# Tuning a minibinder against an oxidoreductase domain

The target is an oxidoreductase FAD/NAD(P)-binding domain-containing protein from Eumetazoa, possibly a single domain of it: MIGPGTGVAPFRAAIQERVAQGRRGNCLFFGCRQKSKDFYCQAEWEELVTKGFLTLFTAFSRDQEEKVYVQHRIQENRRLVWELLSSKNAHVYLAGNAKQMPAAVAEALQSVLQLEGGLSPSEAEEHLTALERSQRFQSETWS

The starting binder has 65 residues: GKSYEEINREFFRRQRAILREAKRKYPNAPSYSRGRFKGSEEEAREFSRPKLDLWEWWMEEVRNQ

The two are predicted to dock like this:
């Protein structure tokens, strides 16, 4: 049963629980076409950023002429992303309304692990798999 | 210099070509989000190298804009 409430990102409850426990290592990548139509829970996320509980990266691929997606935000911030992905305490969440976004983002994250982290291709794949298995990297898409 | 739009348009053009060639060379390679690349270490690096080079090119172009 899927019941995240009306228009709420499916992993919102997990983030709220970590914040209630005082955990600050939360990172959200949010990619969608239009900010005004697709950026669900914007006020909630922005409040968590203000309070120091969340690091937020957004990409709105159709709000400007350049086509910028979450994977480009990942590469622009690859040093920070490497630090987050290598941290014991960080949880990284990926949300958006593009079905191909999780694969493109995973490719970008593997590139960061190899370029910033010096991991081999198989080590980068294993690292992301371990993060997913431990739920320290979660992705979700919707229409 | 090139605009951000021109840089991203070229990025997607190169990416499509790279992914098509990678699929041609390694038709049984898994998607990045699932599974392991099956093959030698050298083949894994060959599979990855063009994608890494594209990201380095993109970062350099964006920095020089």
């Amino acid at each position: 049963m899927i019941g995240p409430g009306t228009g709420v990102a499916p992993f919102r409850a997990a983030i709220q629980e970590r914040v209630a426990q005082g955990r600050r290592g939360n990172c959200l990548f949010f990619g969608c076409r239009q900010k005004s139509k697709d950026f669900y829970c914007q006020a909630e996320w922005e409040e968590l950023v203000t309070k120091g509980f969340l690091t937020l990266f957004t990409a709105f691929s159709r709000d400007q002429e350049e086509k910028v997606y979450v994977q480009h935000r990942i590469q622009e911030n690859r040093r920070l992303v490497w630090e987050l992905l290598s941290s014991k305490n960080a949880h990284v969440y990926l949300a958006g309304n593009a079905k191909q976004m999780p694969a493109a983002v995973a490719e970008a994250l593997q590139s960061v692990l190899q370029l910033e982290g010096g991991l081999s291709p198989s080590e980068a794949e294993e690292h992301l798999t371990a993060l997913e298995r431990s739920q320290r990297f979660q992705s979700e898409t919707w229409s | 210099g090139k605009s951000y739009e021109e840089i991203n348009r070229e990025f997607f053009r190169r990416q499509r070509a790279i992914l098509r060639e990678a699929k041609r060379k390694y038709p049984n390679a898994p998607s990045y989000s699932r599974g392991r690349f099956k093959g030698s270490e050298e083949e894994a690096r060959e599979f990855s190298r063009p994608k890494l080079d594209l990201w380095e090119w993109w970062m350099e172009e964006v920095r020089n804009q």

The site is mostly helical, with adjoining loops. The binder's first helix lies against target residues from Glu66 to Glu76, its loop reaches target Glu125, and its second helix runs from target Pro121 past Leu115 to His72 and Gln75.

All structures and binding effects here are computed estimates, not measurements. Each mutant alters the reference, the best binder so far.

## 1. Glu5His, Phe12His and Gly35Tyr

What do two histidines in the first helix and a tyrosine in the loop do?

Prediction: Computed binding falls steeply, with no reliable pose. Phe12 had rested on target Tyr69 and His72, Glu5 touched target Glu66, and Gly35 grazed target Glu125. Poorer aromatic packing or a crowded loop could be responsible.

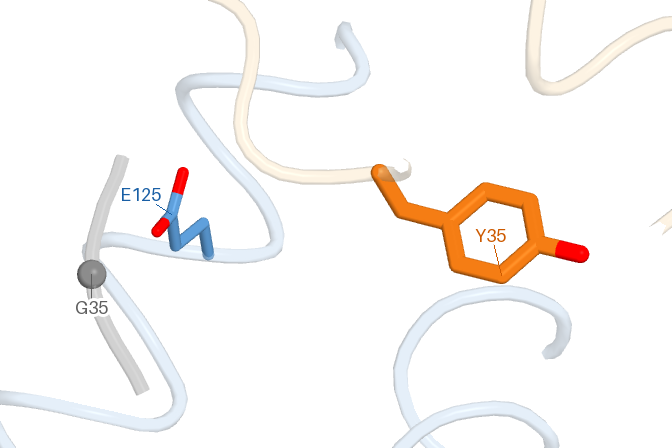
Gly35Tyr is overlaid on the reference pose, with the old residue gray, the new one orange and target Glu125 blue. Here and below, any dashes link polar atoms that lie close in one sampled model; a bond that most other predictions lack is treated as absent in the text.

## 2. Phe37Lys and Trp58Gln

Can two aromatic residues become polar?

Prediction: The modelled interaction gets much weaker and loses its defined pose. Trp58, in the second helix, had covered target His72, Gln75 and Glu76. Loop residue Phe37 bonded to target Glu125 through its backbone, so the tryptophan seems the costlier loss.

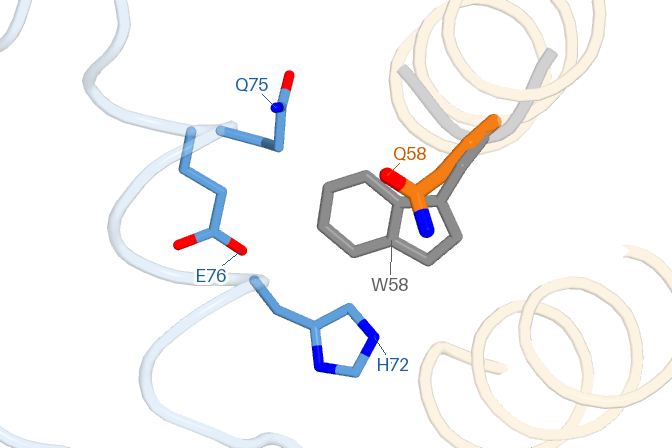
Trp58Gln is overlaid on the reference pose beside target His72, Gln75 and Glu76.

## 3. Tyr4Phe and Gly35Tyr

What if the first helix loses a hydroxyl while the loop gains a ring?

Prediction: A large predicted loss leaves the binder's placement uncertain. Phenylalanine cannot make Tyr4's hydrogen bond to target Glu76, but Gly35Tyr, shared with mutant 1, could also be the cause.

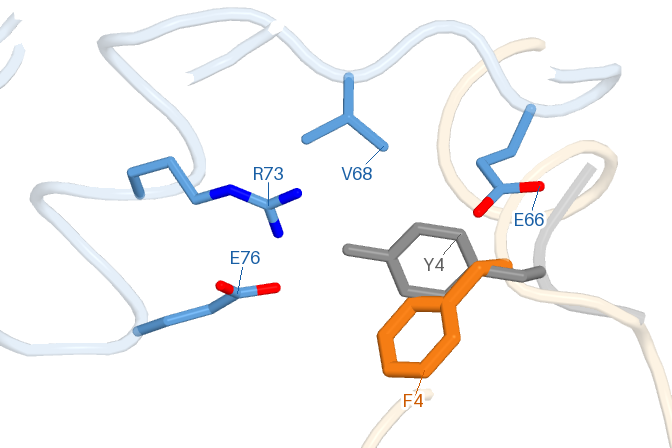
Tyr4Phe is placed on the reference pose near target Glu66, Val68 and Glu76.

## 4. Glu5Ser, Phe11Trp and Arg45Trp

How do a serine and two tryptophans fare in the helices?

Prediction: Computed binding goes up, and this becomes the reference. Ser5 removes a negative charge near target Glu65 and hydrogen-bonds to the backbone of target Glu66. Trp11 still meets target His72, while Trp45 covers target Ser120 as well as Pro121. Binder Tyr32 leaves target Glu107. Less repulsion and broader packing may both contribute.

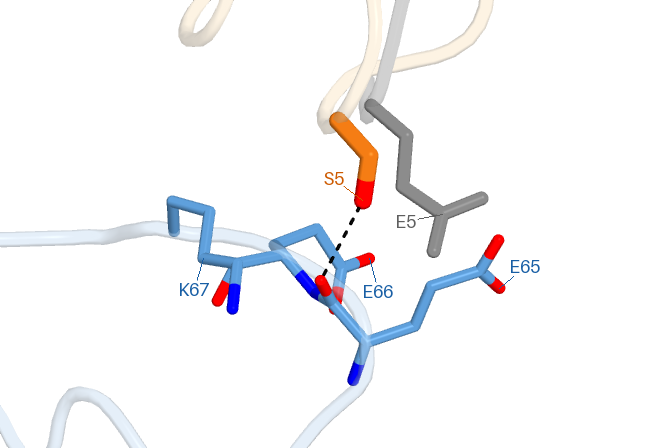
Glu5Ser appears beside target Glu65, Glu66 and Lys67.

## 5. Arg34His, Ser48Thr and Lys51Tyr

What follows from changing the loop and second helix together?

Prediction: Computed binding drops sharply, and no dependable pose emerges. Arg34 had formed salt bridges with target Glu125 and Glu132, Ser48 brushed target Gln114 and Pro121, and Lys51 lay against target Glu107. Lost positive charge or added bulk might explain it.

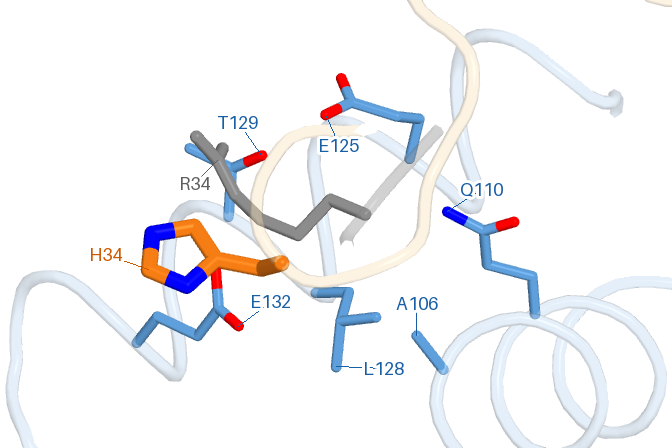
Arg34His is overlaid on the reference pose near target Glu125, Leu128, Thr129 and Glu132.

## 6. Arg34Thr

What happens when only that loop arginine is replaced?

Prediction: Computed binding is about unchanged, and the reference stays. Thr34 gives up both salt bridges and the contacts with target Leu128 and Thr129, while binder Phe37 gains a backbone hydrogen bond to target Glu125. The loop may compensate, and those bridges alone probably do not explain mutant 5.

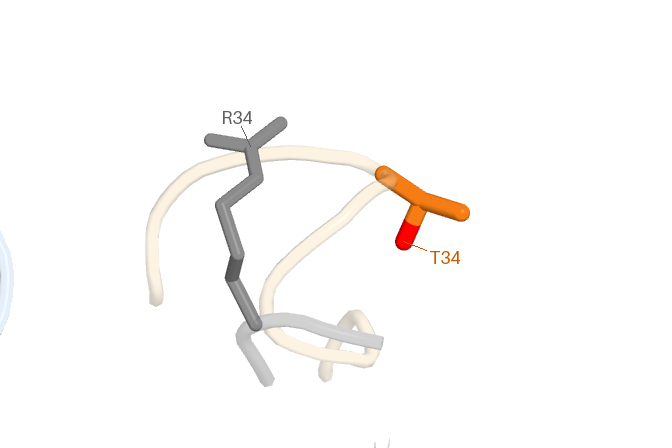
Arg34Thr is shown with the reference laid onto the new pose and no target residue close enough to draw.

## 7. Trp45Glu

Does an acid suit position 45 of the second helix?

Prediction: The predicted loss is large, with no settled pose. Trp45 had lain over target Ser120 and Pro121. Aromatic rings stack well on proline, and glutamate probably cannot replace that surface.

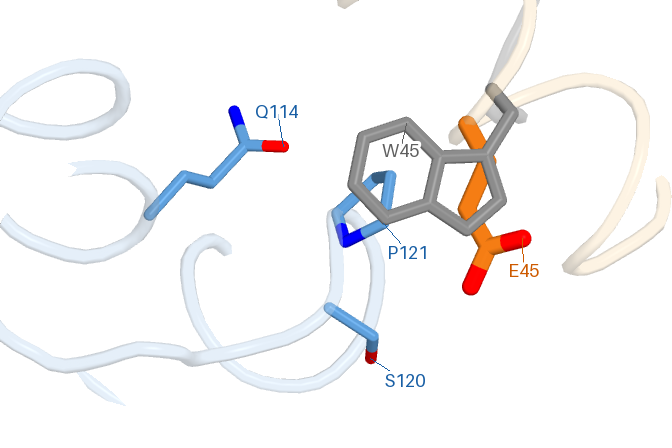
Trp45Glu is placed on the reference pose by target Gln114, Ser120 and Pro121.

## 8. Trp45Asp

Does a shorter acid behave differently?

Prediction: The modelled interaction again gets far weaker, its geometry unresolved. Aspartate offers target Pro121 even less surface. Since the original arginine also packed there, size and the absence of negative charge may both matter.

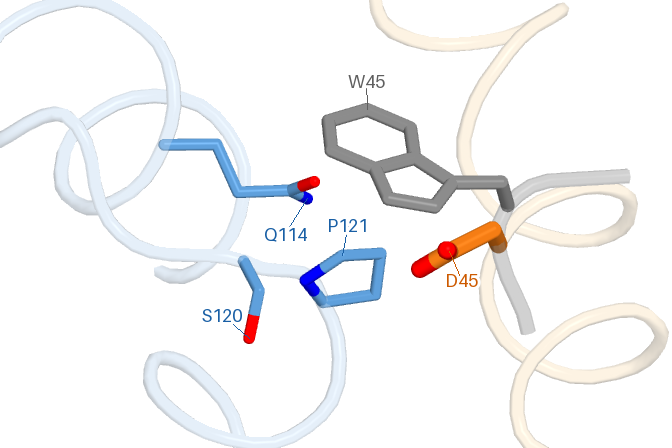
Trp45Asp is placed on the reference pose by target Gln114, Ser120 and Pro121.

## 9. Ser33Gly

What does removing a small loop side chain do?

Prediction: There is a predicted gain, and Gly33 joins the reference. Ser33 only skimmed target Ala103, whereas Gly33 makes a backbone hydrogen bond to target Gln110. Binder Arg34 now reaches target Ala106, and the Gly35 backbone bonds to target Glu125. Glycine's flexibility probably lets the loop settle closer.

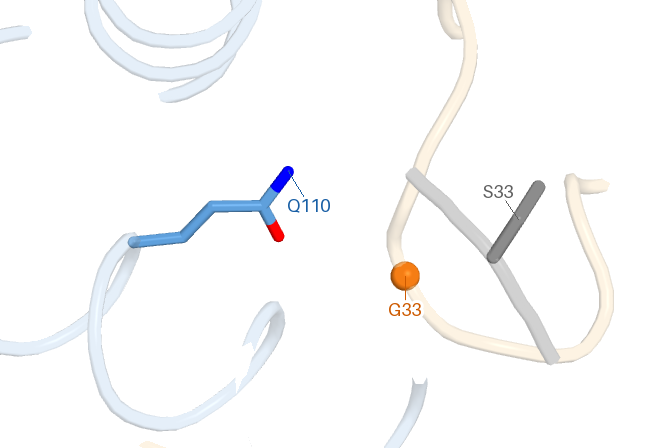
Ser33Gly appears by target Gln110, with the reference laid onto the new pose.

## 10. Glu41Ile

Can a hydrophobic residue sit near the start of the second helix?

Prediction: Computed binding goes far down, without a trustworthy pose. Glu41 had hydrogen-bonded to target Ser120 and Ser122. Isoleucine's side chain cannot, which may unfasten this end of the helix.

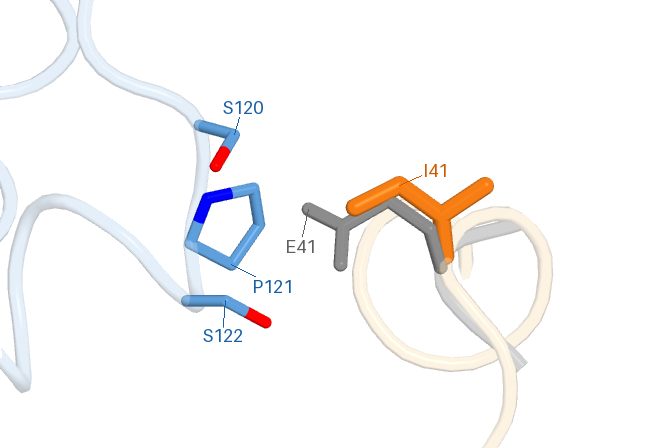
Glu41Ile is overlaid on the reference pose near target Ser120, Pro121 and Ser122.

## 11. Tyr4Arg, Ala44Tyr and Trp45His

What if both ends of the interface change at once?

Prediction: A large predicted loss follows, and the pose is uncertain. Tyr4 had touched target Val68 and bonded to Glu76, while binder Ala44 and Trp45 shared target Pro121. Disturbing either patch could account for it.

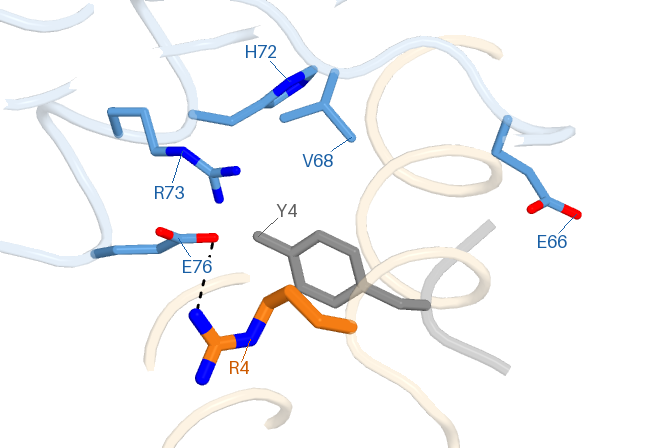
Tyr4Arg appears near target Glu66, Val68, Arg73 and Glu76.

## 12. Trp11Thr

How does a small polar residue fare at position 11 of the first helix?

Prediction: The modelled interaction weakens greatly. Trp11 had leaned on target His72, but Thr11 finds no lasting contact, and binder Arg34 loses target Ala106 and Glu125. Phenylalanine also reached that histidine, suggesting that a ring suits this position.

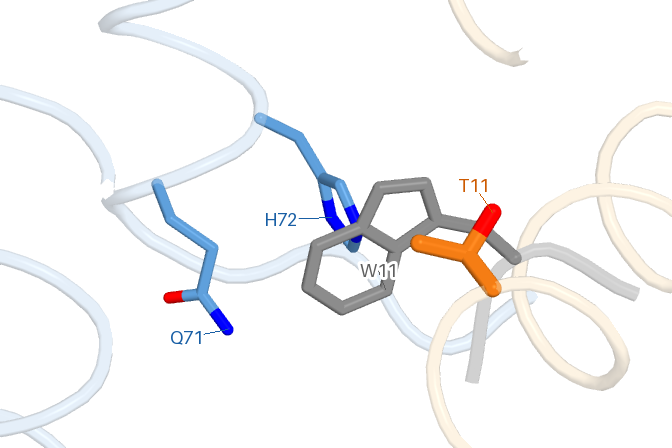
Trp11Thr appears beside target Gln71 and His72.

## 13. Phe12Tyr

What does one added hydroxyl do next door?

Prediction: Computed binding goes down a long way. Tyr12 meets target Tyr69 and His72 just as Phe12 did, so the contacts do not explain the result. Burying an unpaired hydroxyl is one possibility.

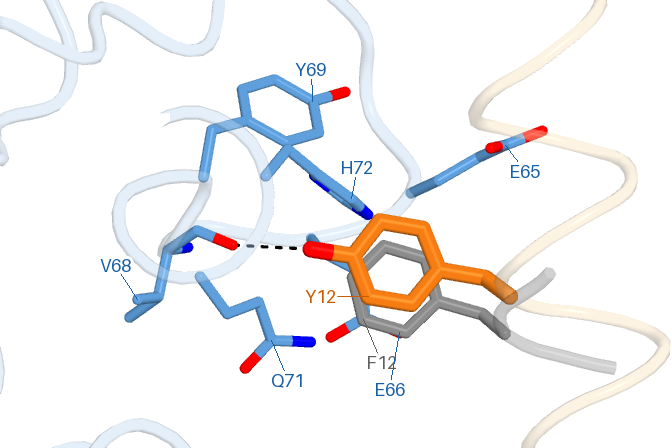
Phe12Tyr is shown with nearby target residues, including Tyr69 and His72.

## 14. Ala44Val and Glu56Arg

How does the second helix take a little more bulk and a reversed charge?

Prediction: The modelled interaction gets weaker. Val44 keeps target Pro121 and Arg56 keeps target Leu115, but the salt bridge to target Arg78 disappears. Binder Glu41 also loses both serine bonds, and Met59 leaves target Gln75. Charge repulsion or a nudge from valine might shift the helix.

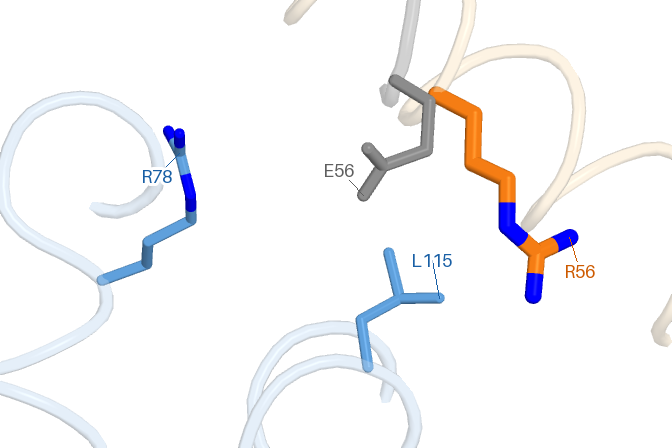
Glu56Arg appears beside target Arg78 and Leu115.

## 15. Trp45Glu and Trp55Leu

What comes of replacing two tryptophans in the second helix?

Prediction: The predicted loss is severe, with no clear placement. Trp55 had spanned target Gln71, His72 and Gln75. Trp45Glu alone was already very costly, so leucine's effect cannot be separated.

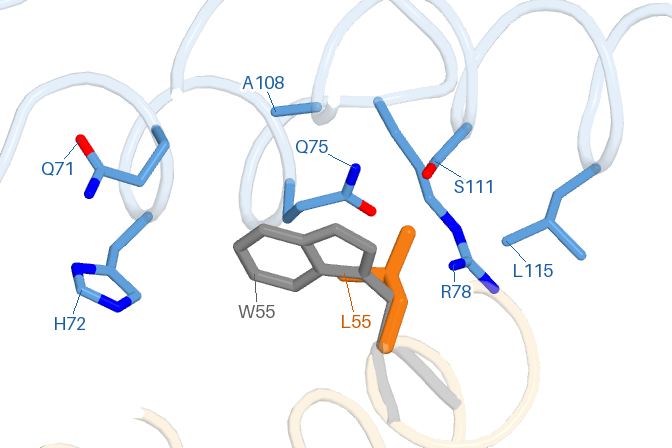
Trp55Leu is overlaid on the reference pose near target Gln71, His72 and Gln75.

## 16. Tyr32Leu, Lys51Arg and Trp55His

What if histidine takes position 55, alongside changes in the loop and helix?

Prediction: Computed binding plunges, leaving the pose in doubt. Tyr32 had touched target Ala103, and Lys51 target Glu107. Histidine may underfill Trp55's place by target Gln71, His72 and Gln75, though any of the three could contribute.

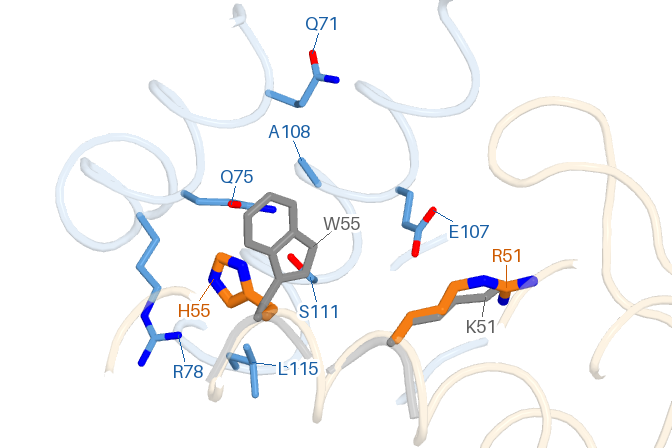
Trp55His and Lys51Arg appear near target Gln71, Gln75 and Glu107.

## 17. Gln15Arg and Met59Tyr

What do an arginine in the first helix and a tyrosine in the second bring?

Prediction: The modelled interaction gets stronger, and both enter the reference. Gln15 had no stable partner, whereas Arg15 lies on target Ala104 and forms a salt bridge with Glu107. Tyr59 keeps methionine's contact with target Arg78 but not Gln75, and binder Tyr32 leaves target Ala103. The new charge pair is a plausible cause, though neither mutation is tested alone.

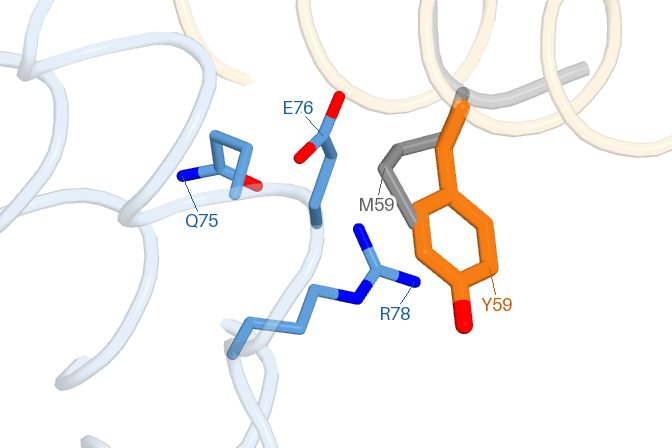
Met59Tyr appears beside target Gln75, Glu76 and Arg78.

## 18. Trp45Glu

Does glutamate at position 45 behave differently in this new reference?

Prediction: Once more the predicted loss is large, with no convincing pose. The changes elsewhere apparently cannot make up for losing tryptophan over target Ser120 and Pro121.

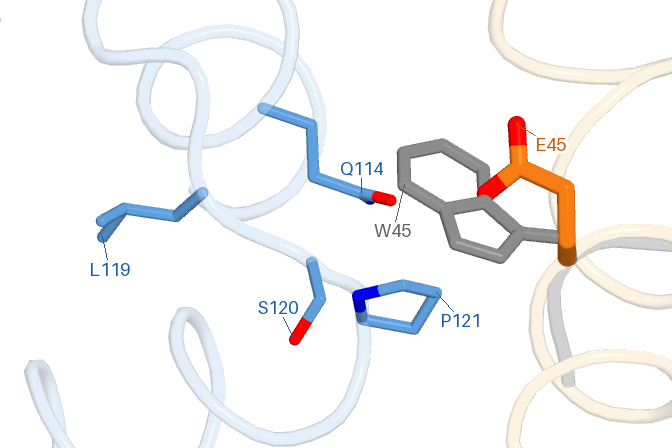
Trp45Glu is placed on the reference pose near target Leu119, Ser120 and Pro121.

## What the target wants

The best design is mutant 17, with computed binding far above the start. It carries Glu5Ser, Phe11Trp, Gln15Arg, Ser33Gly, Arg45Trp and Met59Tyr.

Its sequence is: GKSYSEINREWFRRRRAILREAKRKYPNAPSYGRGRFKGSEEEAWEFSRPKLDLWEWWYEEVRNQ

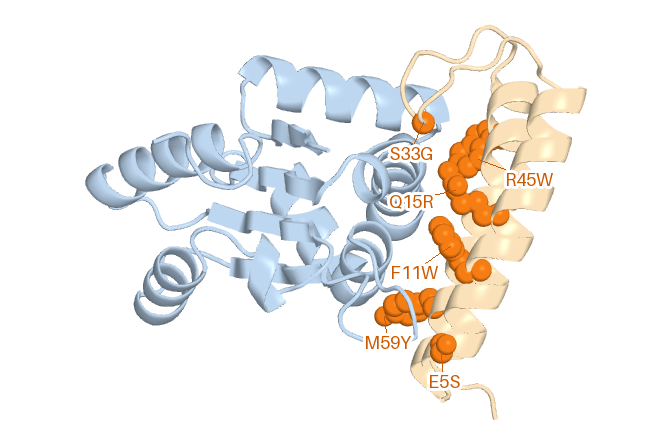
The final complex shows the target in pale blue, the binder in pale orange and the mutated side chains as orange spheres.

The predictions favor aromatic packing at two patches. Binder Trp11, Phe12, Trp55 and Trp58 surround target His72, while binder Trp45 covers target Pro121, with Glu41 bonding to the flanking serines. Single mutations support positions 11, 12, 41 and 45. The evidence for Tyr4, Trp55 and Trp58 comes only from contacts and combined mutations.

In the binder's loop, the predictions favor glycine at 33 and tolerate threonine at 34. Less directly, they favor matching the target's charges: neutral Ser5 near target Glu65, Arg15 opposite target Glu107, and Glu56 opposite target Arg78. They argue against an acid at binder position 45, a small polar residue at 11, an added hydroxyl at 12 and a hydrophobic replacement for Glu41.